# Side chains at a minibinder's interface with dinitrogenase

The target was dinitrogenase from Arcobacteraceae, possibly a single domain of it: MIAIPVKTNKENTAVSTMFGKAKYFALISNDKIEIIRNEHAGGRAVATWLKSMNVDILITSHMGDNPFSVLLEMGIKVYFAGNERIEMNDVLLKYADGELPPLTLENFKTLMKDDLHNNRKSKNKELNKSSIFI

The starting minibinder, our first baseline, was: NPPTPAEREEVRRMAALGMFREILRKLPEEDKAAFKREHRAFLREHGGNPSAEQAIQFFRRQLAKLQ

Predicted complex (target, then binder):
């Protein structure tokens, strides 16, 4: 089962910018898509809840260190959805094509550290990393 | 570890299901019956079991009509 934190309960809604504070989670299997309200407070509680539902894969954009450590301990594989707005169906296709990096202890801080910088770059679209900030 | 061919197919089927539901959400009510008929014809063309890629391409064509 794949879980994705999402912004709304609409079909093909966008991936949430937050994990523990996400309003909804999409739960996805071969024959079923459910978008359910998150009734839990905080990332540790959400991680425990996902494990109780037999989630084995999480696709998320942002998350804190503590919930990430809990997910790793529980054996839930976490994939990074990137910093740009993306919809559920598109993020699933990227995952299937091997385009989403798995989050590991080695890359977590690098990928999450750049979130603030990437938000700024997203606003300025015309910039690239080597051409710099005009 | 990269997804195996079987895992990739499974996830692509999940995405295809999501695209089907997206099309139904976006279609005007009067157009849903025609879409469902086209989808059933597509299924029959593929023996009731299209590949995930075949399903995705069918749904992409349908979504393109909504643009």
């Amino acid at each position: 089962m794949i879980a994705i934190p999402v912004k709304t309960n609409k079909e093909n809604t966008a991936v949430s910018t937050m994990f523990g504070k996400a309003k909804y989670f999409a739960l996805i299997s071969n024959d079923k898509i459910e978008i359910i309200r998150n009734e839990h407070a905080g990332g540790r509680a959400v991680a425990t809840w996902l494990k109780s539902m037999n989630v084995d894969i999480l696709i998320t954009s942002h998350m804190g260190d503590n919930p990430f450590s809990v997910l790793l301990e529980m054996g839930i594989k976490v994939y990074f959805a990137g910093n740009e707005r993306i919809e559920m169906n598109d993020v699933l296709l990227k995952y299937a094509d091997g385009e989403l990096p798995p989050l590991t202890l080695e890359n977590f801080k690098t990928l999450m550290k750049d979130d603030l910088h990437n938000n700024r770059k997203s606003k300025n679209k015309e910039l690239n990393k080597s051409s710099i900030f005009i | 570890n990269p997804p195996t061919p079987a895992e990739r197919e499974e996830v692509r089927r999940m995405a295809a299901l999501g695209m089907f539901r997206e099309i139904l959400r976006k279609l005007p009510e009067e157009d849903k019956a025609a879409f469902k008929r086209e989808h059933r014809a597509f299924l029959r063309e593929h023996g009731g079991n299209p590949s995930a890629e075949q399903a995705i391409q069918f749904f992409r064509r349908q979504l393109a009509k909504l643009q």

All structures and binding effects here were computed rather than measured, and they may be mistaken.

## The middle of the binder's first helix

We began with phenylalanine in place of the binder's Met14, which lay against the target's Ile2, Ile28, Ser29 and Asn30. The variant was predicted to bind far more weakly, with no reliable placement on the target. A rigid ring probably could not follow this mostly strand surface as flexible methionine did.

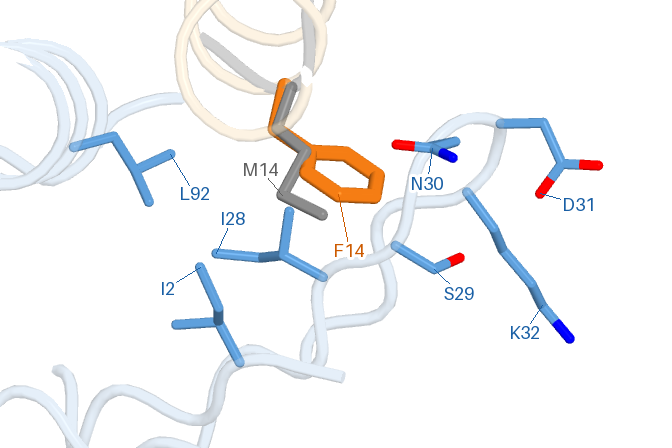
Phenylalanine (orange) in place of Met14 (gray), overlaid on the baseline pose near target Ile2, Ile28, Ser29 and Asn30 (blue). Each close-up shows one of several predicted models, with close polar atoms joined by dashes; some don't hold up in repeat predictions, and the text doesn't count them.

Trial 2 combined leucine in place of Met19 with lysine in place of Arg21. The methionine had touched target Asn89, while the arginine made a salt bridge to target Glu11 and a hydrogen bond to the backbone of target Ile33. The pair ranked far lower. Without a trustworthy structure, this trial alone could not separate the two mutations.

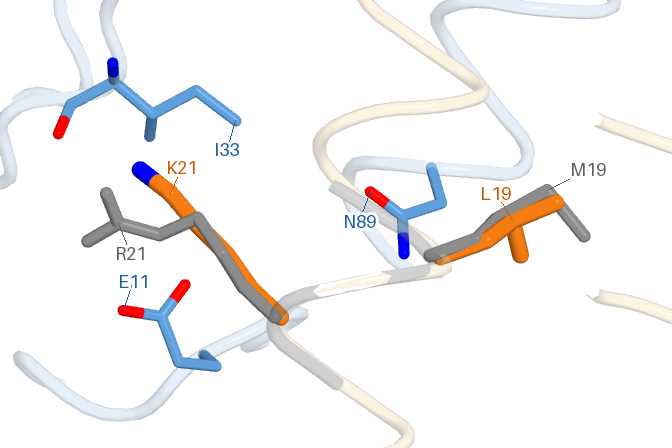
Leucine and lysine in place of Met19 and Arg21, overlaid on the baseline pose with target Glu11, Ile33 and Asn89.

In trial 3, we had leucines in place of Glu10, which hydrogen-bonded to target Asn30, and Arg12, which paired with target Asp97. Predicted affinity was about unchanged, so we kept the baseline. The binder shifted, with Leu10 against target Asn30 and Leu12 against target Ala96. New nonpolar contact may have offset the lost polar bonds.

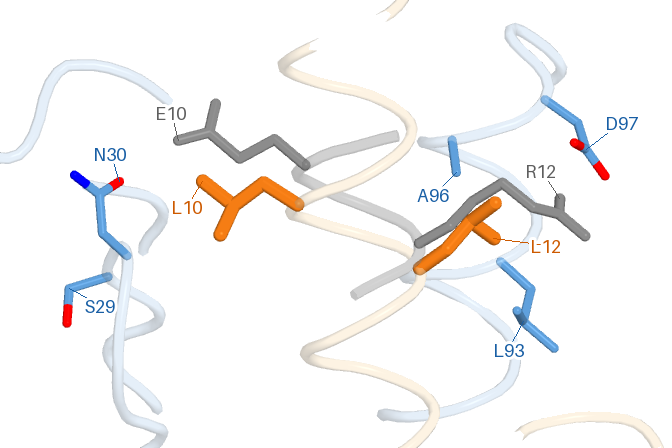
Leucines in place of Glu10 and Arg12, with target Asn30, Ala96 and Asp97.

## The polar contacts along the helix

Trial 4 put glutamine in place of Glu22, which hydrogen-bonded to the target's Asn12 and Asn89 but also sat near its negatively charged Glu87. This mutation was expected to reduce affinity sharply, and no dependable pose emerged. Perhaps the carboxylate's ability to accept hydrogen bonds from both asparagines outweighed the repulsion.

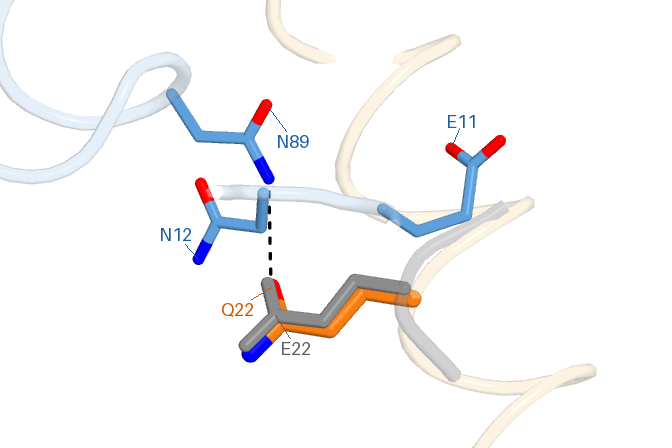
Glutamine in place of Glu22, with target Glu11, Asn12 and Asn89.

Trial 5 paired asparagine in place of that same Glu22 with glutamine in place of Gly18, whose backbone hydrogen-bonded to target Asn89. Together they were predicted to destabilize the complex greatly, leaving its geometry uncertain. Shorter reach at 22 or added bulk at 18 could have been responsible.

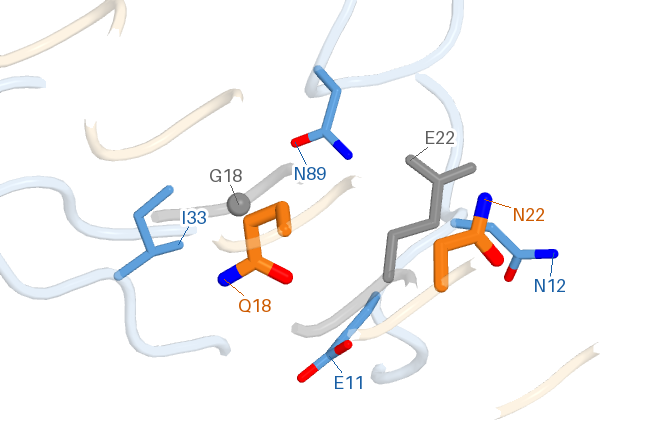
Glutamine and asparagine in place of Gly18 and Glu22, with target Asn12, Ile33 and Asn89.

Near the start of the helix, trial 6 tried tryptophan in place of Arg8, which rested on target Ala96 and formed a salt bridge with target Asp97. The design ranked far below the baseline and could not be positioned with confidence. The indole offered no charge for the aspartate and may also have been too bulky.

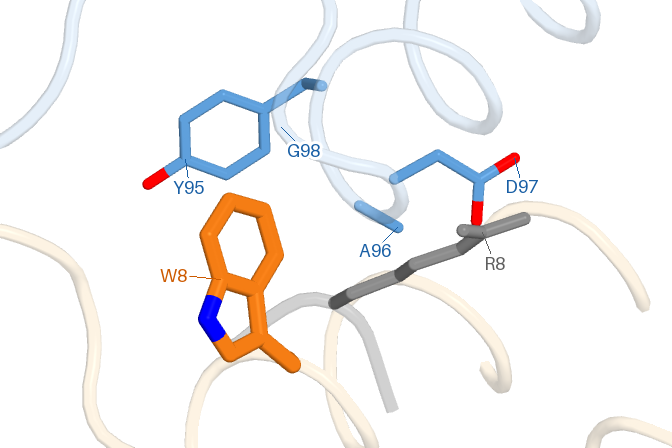
Tryptophan in place of Arg8, with target Tyr95, Ala96 and Asp97.

With trial 7 we returned to the link between the target's two asparagines, using threonine in place of Glu22. Much weaker binding was predicted, without a credible pose. Threonine was probably too short to reach both partners, and like glutamine it lacked the charge.

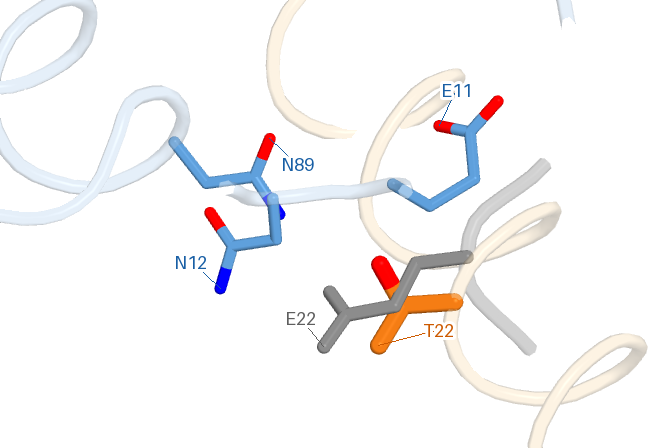
Threonine in place of Glu22, with target Glu11, Asn12 and Asn89.

Trial 8 brought phenylalanine in place of Arg8, the partner of target Asp97, and valine in place of Glu22, the partner of target Asn12 and Asn89. A large loss of affinity was expected, and the new contacts were unresolved. Neither replacement could make the original polar bonds, so either might have contributed.

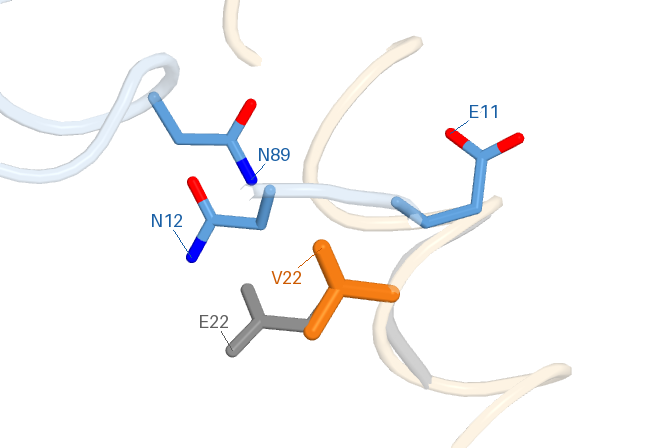
Valine in place of Glu22, overlaid on the baseline pose with target Glu11, Asn12 and Asn89.

Trial 9 used tyrosine in place of Arg21 and lysine in place of Arg25. Both arginines had engaged the target's loop residue Glu11, the first by a salt bridge and the second through its backbone. This variant ranked much lower and had no well-defined binding mode. Losing both guanidinium groups may have loosened the hold on that loop.

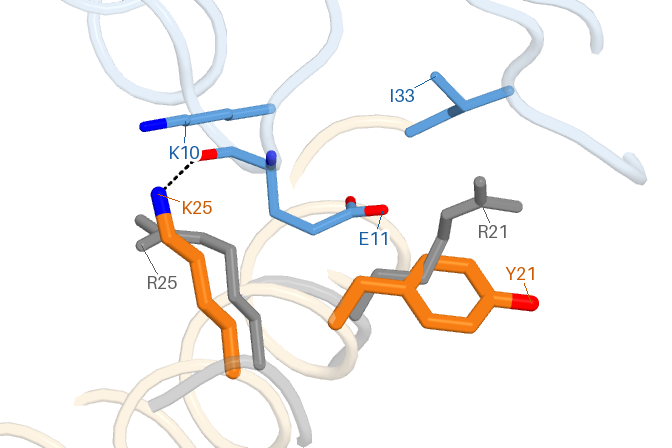
Tyrosine and lysine in place of Arg21 and Arg25, with target Lys10, Glu11 and Ile33.

## The hydrophobic centre and its neighbours

In trial 10, isoleucine stood in place of Met14, the residue spanning target Ile2, Ile28, Ser29 and Asn30. The design was predicted to bind more weakly. Ile14 met the target's Ile28, Asp31 and Ile33, while binder Glu10 lost target Asn30 and binder Val11 lost target Ile2. Branching near the backbone apparently suited this site less well than an unbranched chain.

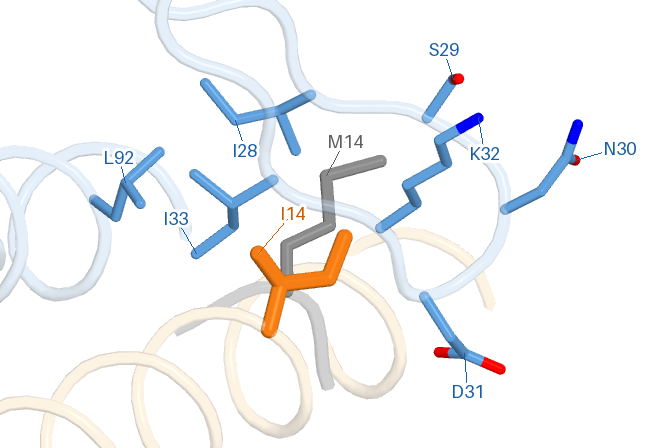
Isoleucine in place of Met14, with target Ile28, Asn30, Asp31 and Ile33.

Trial 11 placed glutamine in place of Gly18, beside target Asn89, and histidine in place of Arg21, which bridged target Glu11 and Ile33. The prediction was a strongly destabilized complex of uncertain arrangement. Crowding at 18 was plausible, though histidine's share remained unknown.

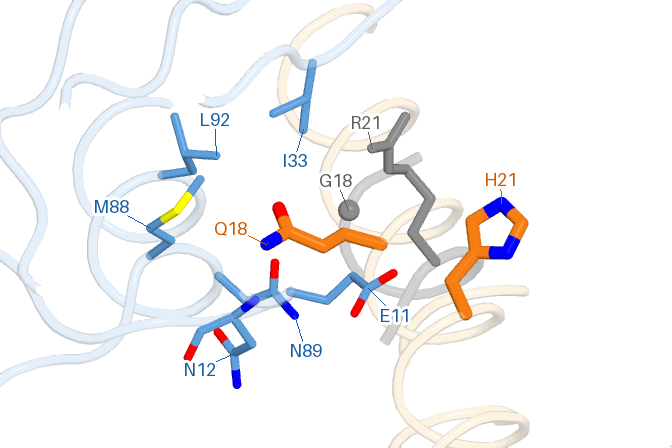
Glutamine and histidine in place of Gly18 and Arg21, with target Glu11, Ile33 and Asn89.

Trial 12 isolated leucine in place of Met19, which leaned on target Asn89. On its own, this mutation was expected to reduce affinity greatly, and it gave no convincing pose. Leucine may have lacked methionine's reach and flexibility. Trial 2 therefore told us little about its lysine.

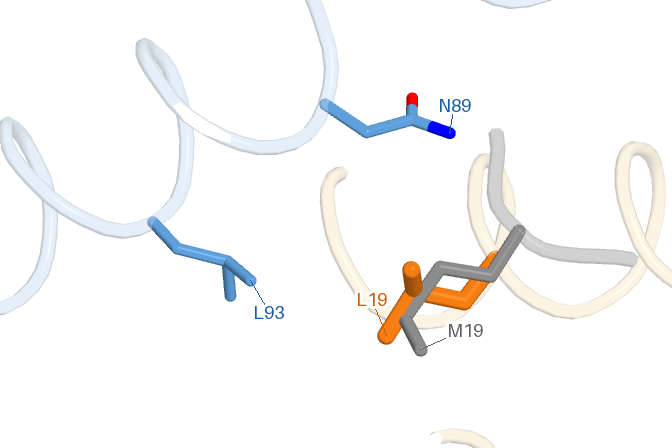
Leucine in place of Met19, with target Asn89 and Leu93.

Trial 13 had leucine in place of Val11 and aspartate in place of Arg12. The valine had nestled among target Ile2, Leu92, Tyr95 and Ala96, and the arginine had paired with target Asp97. The variant ranked far lower, with no secure placement. Leucine might have overfilled the pocket, or aspartate might have repelled target Asp97.

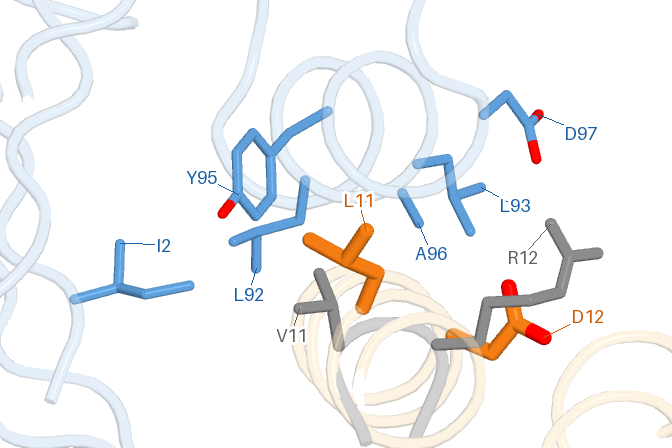
Leucine and aspartate in place of Val11 and Arg12, overlaid on the baseline pose with target Ile2, Leu92, Tyr95 and Asp97.

## Beside the target's Asn30 loop

Still working from the starting design, trial 14 put glutamine in place of Glu10, which touched and hydrogen-bonded to target Asn30. This variant was predicted to bind far more tightly and became the baseline. Gln10 bonded to the backbone of target Asn30. The binder's Asn1 and Arg12 gained hydrogen bonds to target Lys77 and Ala96, respectively, although its Met14 and Leu17 lost some packing. A neutral amide that could donate a hydrogen bond probably suited this loop, which also carried the acidic Asp31.

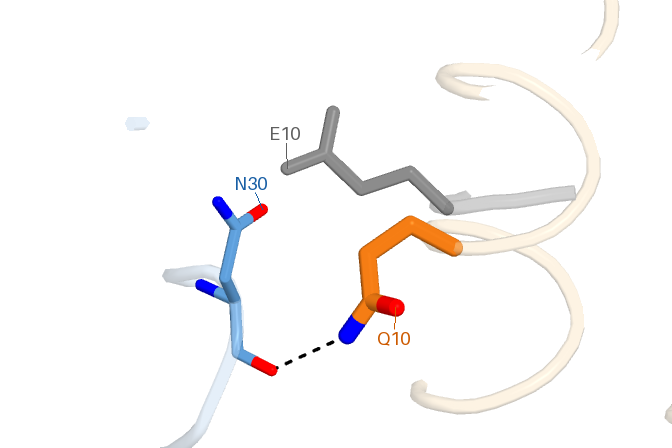
Glutamine in place of Glu10, with target Asn30.

Trial 15 took histidine in place of that Gln10, along with methionine in place of Val11 in the hydrophobic pocket. It ranked far below the new baseline. His10 touched target Asn30 without the hydrogen bond, and Met11 kept target Ile2, Tyr95 and Ala96 but lost Leu92. Either the missing bond or a poorer pocket fit could have mattered.

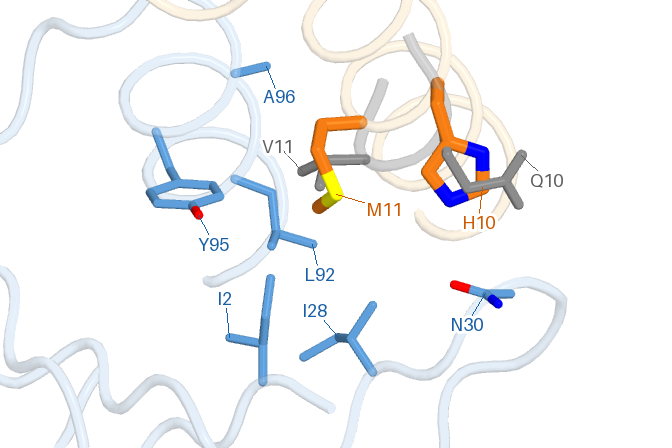
Histidine and methionine in place of Gln10 and Val11, with target Ile2, Asn30, Leu92 and Tyr95.

## Near the target's Asn89, Ile33 and Tyr95

Trial 16 tested histidine in place of Gly18, whose backbone bonded to target Asn89. It was predicted to destabilize the complex severely, and no clear pose was found. As with the glutamine variants at 18, the close approach to the target probably left little room for a side chain.

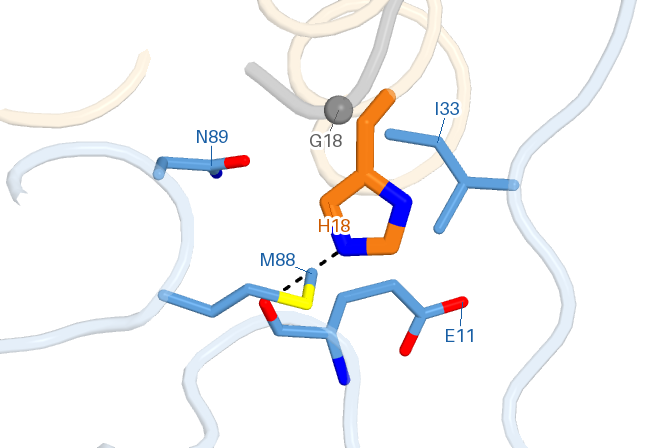
Histidine in place of Gly18, with target Ile33, Met88 and Asn89.

Trial 17 introduced leucines in place of Pro3 and Arg21. The proline, in a binder loop, had only grazed target Tyr79 and Tyr95. In this baseline, the arginine lay against target Glu11 and bonded to the backbone of target Ile33. The pair was expected to enhance affinity and was carried forward. Leu3 settled on target Tyr95 and Ala96, Leu21 on target Glu11 and Ile33, and binder Ala15 reached target Leu92. The three hydrogen bonds gained in trial 14 disappeared, so broader nonpolar packing may have more than compensated, though neither leucine was tested alone.

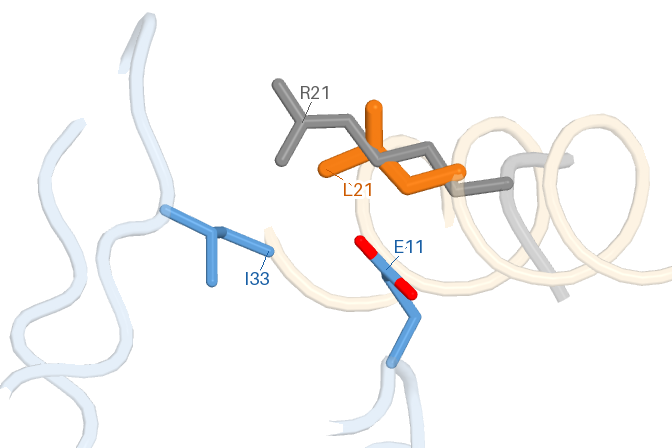
Leucine in place of Arg21, with target Glu11 and Ile33.

## The interface as a whole

The best design overall carried Leu3, Gln10 and Leu21, and ranked far higher than the start: NPLTPAEREQVRRMAALGMFLEILRKLPEEDKAAFKREHRAFLREHGGNPSAEQAIQFFRRQLAKLQ

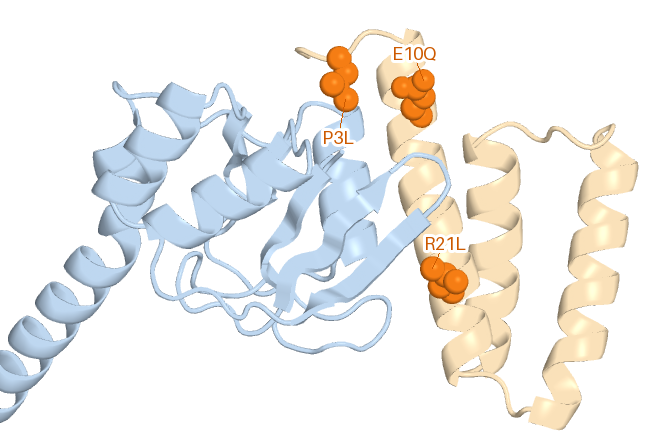
The whole final complex, with the target pale blue, the binder pale orange and side chains that differ from the start as orange spheres.

So what did this target want from a binder? At the centre, the predictions favored compact Val11 in the pocket by target Leu92 and Tyr95, flexible methionines at 14 and 19, and glycine at 18 beside target Asn89. Binder Ala15 and Leu17 added packing but were never varied.

Around that centre, they favored Glu22 between the target's Asn12 and Asn89, and Arg8 facing its Asp97. The best design also kept salt bridges from Arg12 and Arg25, though neither residue was tested alone. At the edges, the predictions preferred neutral glutamine at 10 and, as a pair, leucines at 3 and 21.

They argued against a ring or branched chain at 14, bulk at 18, leucine at 19, an aromatic residue at 8 and neutral replacements at 22. Larger residues at 11 also looked unfavorable, although that evidence came only from paired mutations.